User: My starting design is a nanobody against a BrnT family toxin from Micromonosporaceae. How does it sit?

Target: MGNRFSFTDEALGNLEVYAVSPTEVWQALRATHRVIRHLGDDAMVVYATTRRGRRLAVLLAEADHSDNDWDILSARELSDSEAKRYDEAVGRWRTRGGG

Nanobody: QVQLVESGGGLVQAGDSLRLSCAASGRTDSIKLMAWFRQAPGKEREFVAAIMWSRNTSYYADSVRGRFTISKDNAKNTVNLRMNSLKSEDTAIYYCAATTSGSWFTGASESEFDYWGQGTQVTVSS

Predicted structure:
Amino acid sequence: MGNRFSFTDEALGNLEVYAVSPTEVWQALRATHRVIRHLGDDAMVVYATTRRGRRLAVLLAEADHSDNDWDILSARELSDSEAKRYDEAVGRWRTRGGG
Amino acid sequence: QVQLVESGGGLVQAGDSLRLSCAASGRTDSIKLMAWFRQAPGKEREFVAAIMWSRNTSYYADSVRGRFTISKDNAKNTVNLRMNSLKSEDTAIYYCAATTSGSWFTGASESEFDYWGQGTQVTVSS
């Protein structure tokens, strides 16, 4: 992975509320099959699966006051509708090229 | 704990610009995210734009991207929505919203916001 990431203090609180560990966020950010939703020029959501199969959405913003490329602001499990769309995208990805 | 008051709504013609303001008062030091939502007659309230309070990160619904700009003035505890190139489908009551909780995600869902203004009407005639 070419991008550098850091957790904000706020993110650690958000992760606890959503019952997501920092380890799971790192797994999602390093996953082979990631789906990216851009939220404008300087924020995005990464959708990916952890090693144990949890489907996560990870909220990223361009780093504001650090040397990193992205700040991790929050993460949560996918909603039912998000999971359906994510599973369809990943299925197409695997059938087209594997990964 | 946080009170929000919108202003700047009105009647305009298609193609016009309009600037909404939202003034926050009370325990404003706890604000994490502020946003604008809108509700057209007969429709569900929908996300328009959000801005993070401690950083210059903003984002928009697809329907307004490129036309609307959200901005903030932390010294005055205000958030603004500049709406350019208005269309009749922009007609709605516009609501300012804020969250003070430590648990939020994208700001696109109403459930992420703790405090709401009473709304300001924007009407775009052809």
């Amino acid at each position: 992975m070419g991008n550098r990431f850091s957790f904000t203090d706020e993110a650690l609180g958000n992760l606890e509320v959503y019952a997501v560990s920092p380890t799971e966020v790192w797994q999602a950010l390093r996953a082979t099959h990631r789906v990216i939703r851009h939220l404008g020029d300087d924020a995005m959501v990464v959708y990916a699966t952890t090693r144990r199969g949890r489907r996560l959405a990870v909220l990223l913003a361009e780093a504001d006051h650090s040397d990193n490329d992205w700040d991790i602001l929050s993460a949560r499990e996918l909603s039912d509708s998000e999971a359906k769309r994510y599973d369809e995208a990943v299925g197409r990805w695997r059938t087209r090229g594997g990964g | 704990q946080v009170q929000l008051v919108e202003s700047g709504g009105g009647l305009v013609q298609a193609g016009d610009s309009l600037r909404l303001s939202c003034a926050a008062s009370g325990r404003t030091d706890s604000i994490k995210l502020m946003a604008w939502f809108r509700q057209a007659p007969g429709k569900e309230r929908e996300f328009v734009a959000a801005i993070m309070w401690s950083r210059n990160t903003s984002y928009y619904a697809d329907s307004v991207r490129g036309r609307f700009t959200i901005s903030k003035d932390n010294a005055k505890n205000t958030v603004n929505l500049r709406m350019n190139s208005l269309k009749s489908e922009d007609t709605a009551i516009y609501y300012c919203a804020a969250t003070t909780s430590g648990s939020w995600f994208t700001g696109a869902s109403e459930s992420e916001f703790d405090y709401w203004g009473q709304g300001t009407q924007v009407t775009v005639s052809s």

Expert: With each chain numbered sequentially, the nanobody's CDR3 sets Phe105 against a largely nonpolar patch on the target's strands: Val45, Ala57, Val58, Leu59, Ser74, Ala75 and Arg76. Neighboring Trp104 hydrogen-bonds to target Glu10, with backbone bonds to Asn14 and Ser74. In CDR2, Arg55 pairs with target Asp71, and Tyr59 leans against target Leu39. All structures and outcomes here are computed, not measured, and may be mistaken.

User: What does aspartate in place of the nanobody's Ser109 do?

Expert: It gives a predicted gain, making this design the incumbent, the running best that further mutations build on. Neither CDR3 residue steadily contacts the target, so contacts don't explain it.

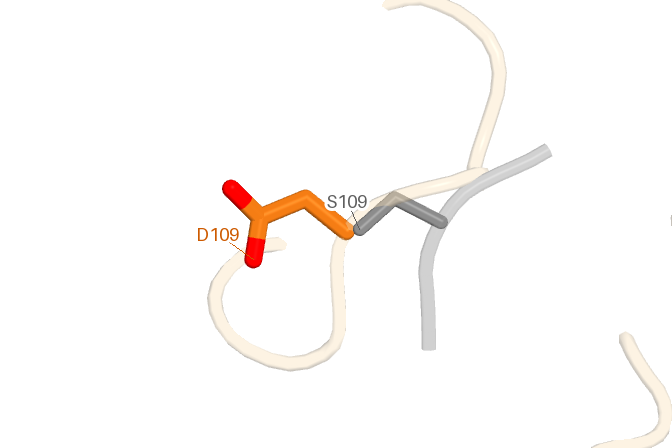
Aspartate in place of Ser109, with the old side chain gray and the new orange; target residues, blue when drawn, are out of range. Only one of the repeated predictions is pictured each time, with dashes for its possible hydrogen bonds; the description keeps to bonds found in a majority of the models.

User: And leucine in place of Phe113?

Expert: The predicted effect is positive, and the incumbent takes this mutation too. This CDR3 position also lacks lasting target contacts before and after, leaving the cause unclear.

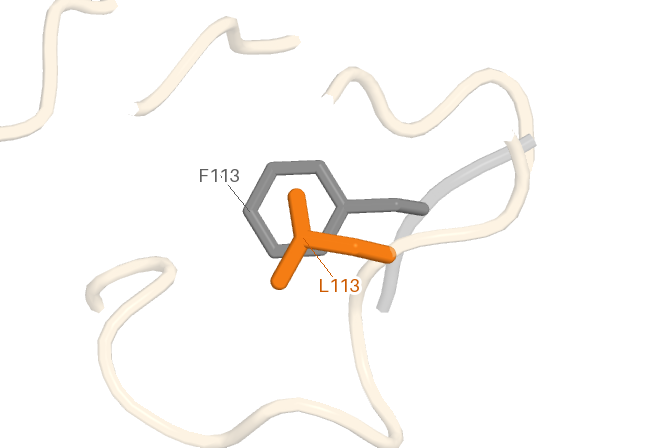
Leucine in place of Phe113, with no target residue nearby.

User: What about leucine in place of Phe105?

Expert: That is a predicted loss. Leucine gives up the ring's patch and only grazes target Leu39. The nanobody shifts, gaining salt bridges but losing Trp104's backbone bonds.

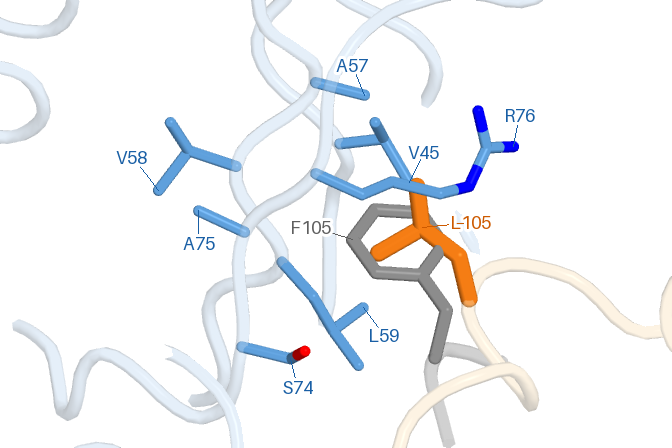
Leucine in place of Phe105, with target Val45, Leu59 and Arg76.

User: Glutamine in place of Phe105?

Expert: A large predicted loss follows, with no reliable binding arrangement. A polar amide probably makes a poor cover for the nonpolar patch.

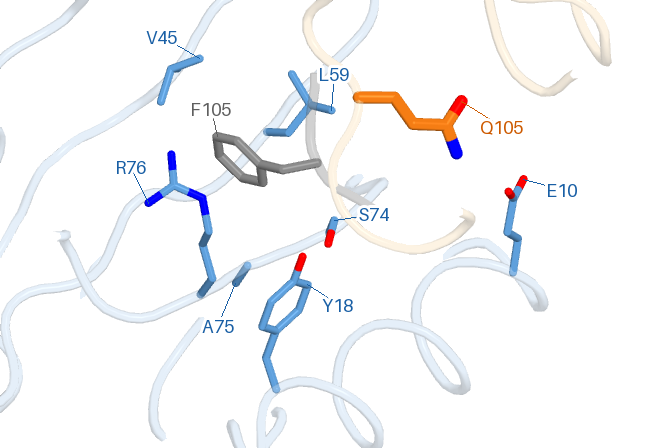
Glutamine in place of Phe105, with target Tyr18, Val45 and Leu59.

User: How does aspartate in place of Trp104 fare?

Expert: The predicted effect is strongly negative, and the nanobody's placement becomes uncertain. Tryptophan lies against target Glu10 and Asn14; aspartate offers less surface and may repel Glu10.

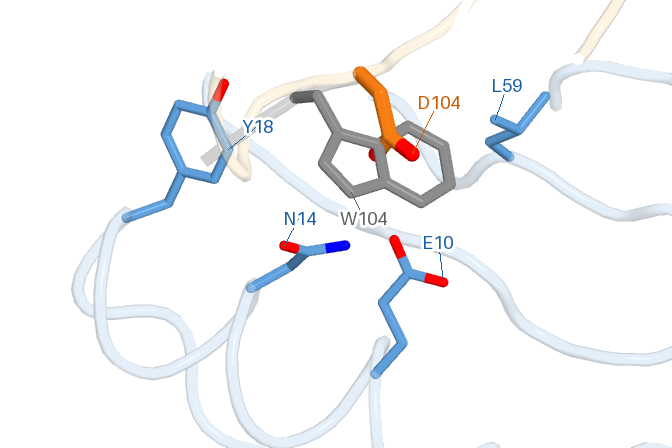
Aspartate in place of Trp104, with target Glu10 and Asn14.

User: And valine in place of Thr106?

Expert: It brings a predicted loss. This CDR3 threonine brushes target Leu39, Val45 and Leu59, whereas valine skims Arg37 in a shifted complex lacking Trp104's backbone bonds. Their sizes are similar, so the hydroxyl may matter.

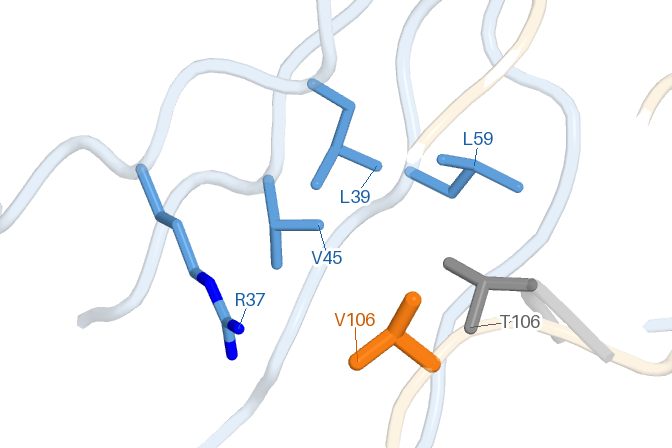
Valine in place of Thr106, with target Arg37, Leu39, Val45 and Leu59.

User: What about arginine in place of Ser54, glutamate in place of Phe105 and leucine in place of Thr106?

Expert: Together they cause a large predicted loss, without a dependable fit. Ser54 and Thr106 make only light contacts, so charge at Phe105's patch is a plausible cause, though not isolated.

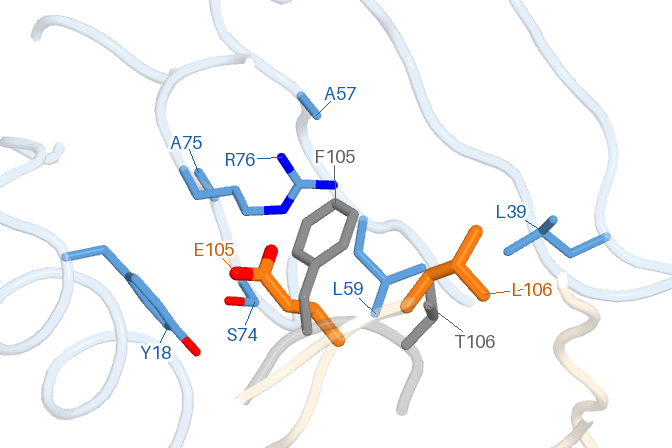
Glutamate in place of Phe105 and leucine in place of Thr106, with target Leu39, Leu59 and Arg76.

User: Asparagine in place of Ser58?

Expert: The predicted effect is neutral, so the incumbent stays. Both small polar residues lightly meet a target loop from CDR2, serine at Leu39 and Asp42, asparagine at Leu39 and Gly40.

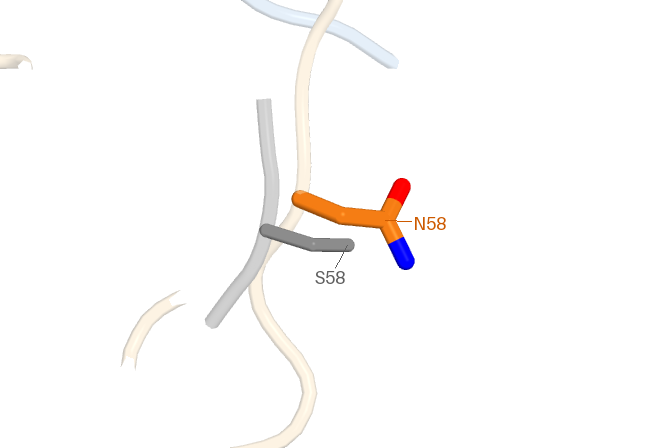
Asparagine in place of Ser58, with no target residue close enough to draw.

User: Isoleucine in place of Thr106?

Expert: The predicted loss is large, and no clear binding mode emerges. Like valine, isoleucine removes the hydroxyl, and its extra bulk may crowd target Leu39 and Leu59.

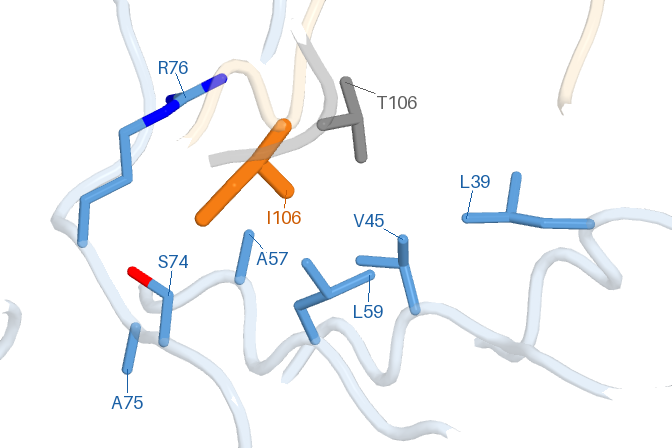
Isoleucine in place of Thr106, with target Leu39, Val45 and Leu59.

User: How about aspartate in place of Tyr59, glutamate in place of Gly102 and asparagine in place of Glu112?

Expert: This design's predicted effect is strongly negative, leaving its placement unresolved. It removes the ring against target Leu39 and Ala43 and adds bulk near target Asn14 and Val17. No single mutation can be blamed.

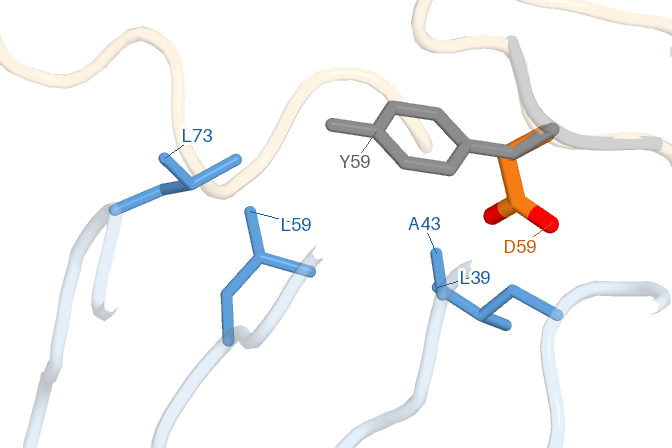
Aspartate in place of Tyr59, overlaid on the incumbent's pose, with target Leu39 and Ala43.

User: And isoleucine in place of Arg55, arginine in place of Tyr59 and tyrosine in place of Phe105?

Expert: A large predicted loss results, with no trustworthy complex. Isoleucine cannot reproduce the incumbent's salt bridges to target Asp64 and Asp71, and the other mutations bring polar groups to nonpolar contacts. Any could contribute.

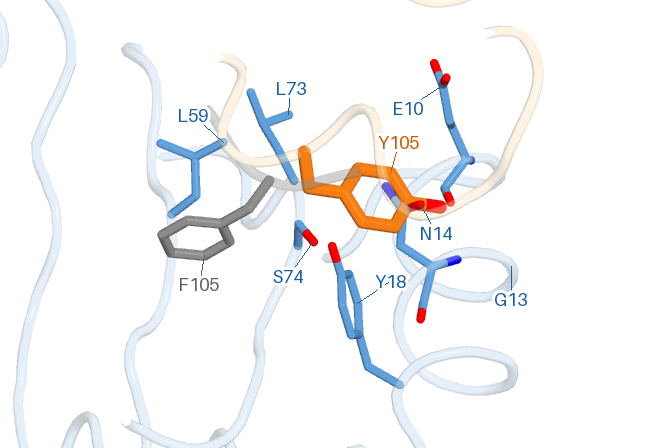
Tyrosine in place of Phe105, overlaid on the incumbent's pose, with target Asn14, Tyr18 and Leu59.

User: Isoleucine in place of Phe105?

Expert: The predicted effect is negative. Isoleucine keeps most of the patch but misses target Val58, while Ser103 loses target Val17 and Trp104 its backbone bond to target Asn14. Shape appears to matter alongside hydrophobicity.

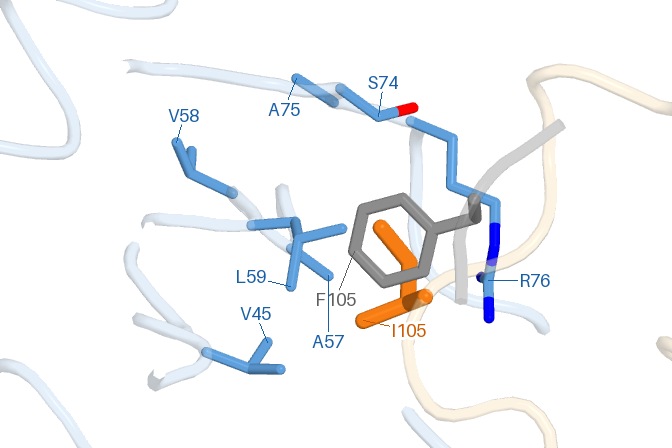
Isoleucine in place of Phe105, with target Val45, Val58 and Leu59.

User: What about tyrosine in place of Arg55, asparagine in place of Ser103 and proline in place of Phe105?

Expert: They produce a large predicted loss, and the nanobody cannot be placed reliably. Arg55's charge and Phe105's ring both go, and proline may distort CDR3, but these effects aren't separable.

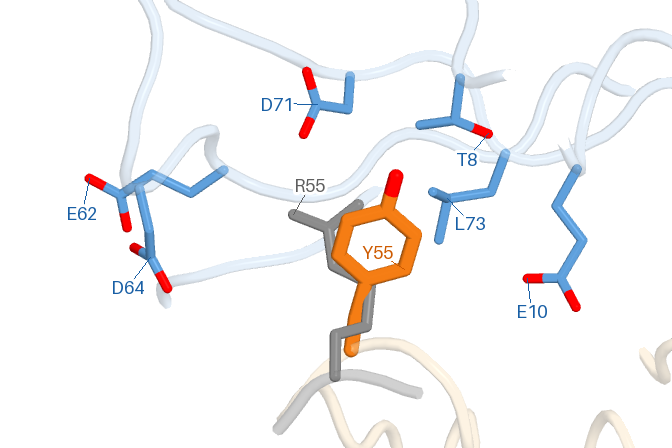
Tyrosine in place of Arg55, with target Glu62, Asp64 and Asp71.

User: And arginine in place of Ser58, leucine in place of Phe105 and valine in place of Ala108?

Expert: They produce a large predicted gain, and this design becomes the incumbent. Arg58 forms a salt bridge with target Asp42, which serine only grazes. Leu105 just brushes target Leu59, and position 108 still has no steady contact. Ser103 takes over from Trp104 in hydrogen-bonding to target Asn14 and Ser74. Since Leu105 alone is a predicted loss, its effect may depend on its companions.

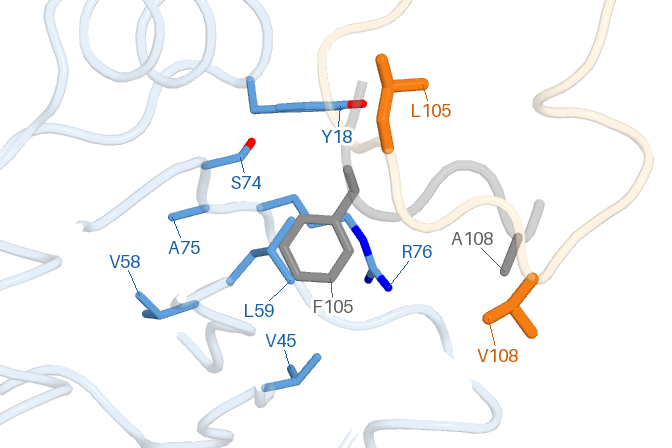
Leucine in place of Phe105 and valine in place of Ala108, with target Tyr18, Val45 and Leu59.

User: Serine in place of Arg58?

Expert: The predicted effect is strongly negative. The bridge to target Asp42 gives way to a glancing contact, and a new one from nanobody Arg65 to target Asp41 doesn't compensate. This isolates Arg58 as important in the incumbent.

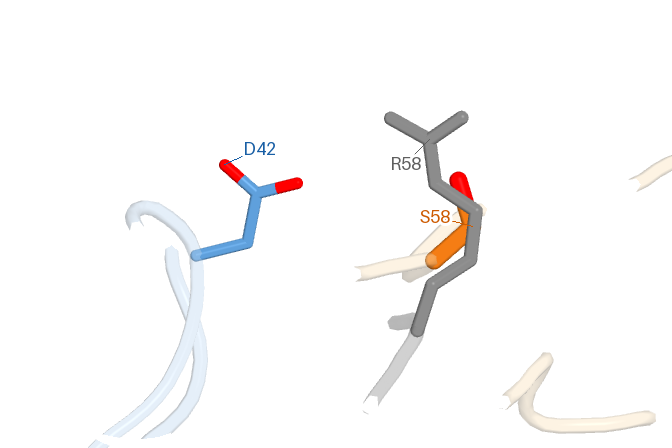
Serine in place of Arg58, with target Asp42.

User: How about leucine in place of Arg58, serine in place of Gly102 and arginine in place of Leu105?

Expert: That combination is a large predicted loss, with no settled arrangement. Leucine cannot form the bridge to target Asp42, and Arg105 may put charge near target Leu59, though their shares are unknown.

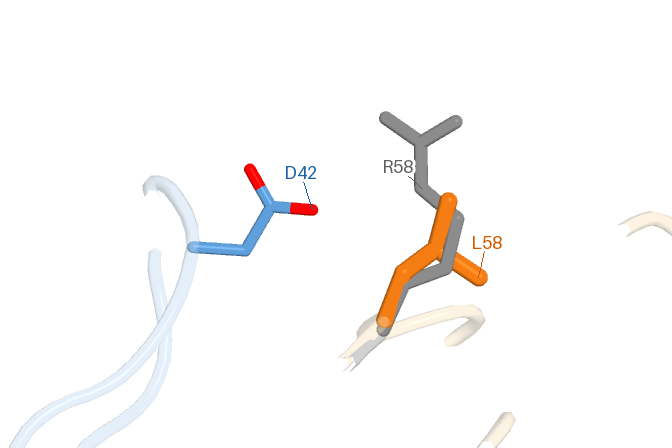
Leucine in place of Arg58, overlaid on the incumbent's pose, with target Asp42.

User: Which design is best overall?

Expert: The one carrying Arg58, Leu105, Val108, Asp109 and Leu113: QVQLVESGGGLVQAGDSLRLSCAASGRTDSIKLMAWFRQAPGKEREFVAAIMWSRNTRYYADSVRGRFTISKDNAKNTVNLRMNSLKSEDTAIYYCAATTSGSWLTGVDESELDYWGQGTQVTVSS

Its predicted gain over the start is large, with moderate confidence in the interface. Its Trp104 now covers the patch originally held by Phe105, which may explain why Leu105 is tolerated.

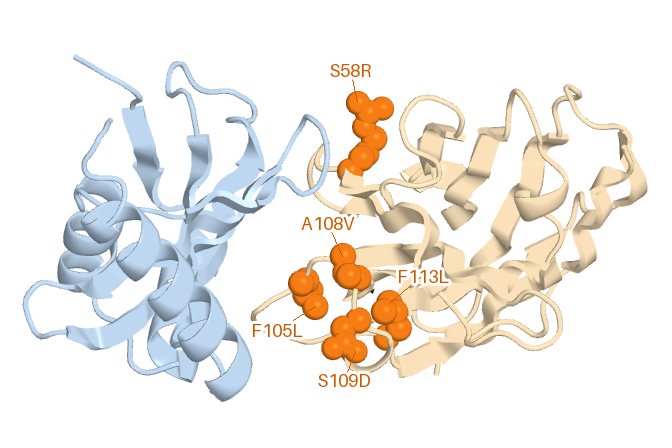
The final complex, target pale blue and nanobody pale orange, with mutated side chains as orange spheres.

User: What does this target want from a binder?

Expert: The predictions favor a large aromatic side chain against the target's strands around Val45 and Leu59, supplied by Phe105 or Trp104. Around it, they favor positive charges facing target acids: Arg58 with Asp42, Arg55 with Asp71 and Lys32 with Glu10, although only Arg58 is tested alone. The binder's Tyr59 adds a ring against target Leu39 and Ala43, and its small, polar Ser103 supplies hydrogen bonds. The predictions disfavor aspartate at 104, valine or isoleucine in place of Thr106, and removing the ring at 105 unless another takes over its patch.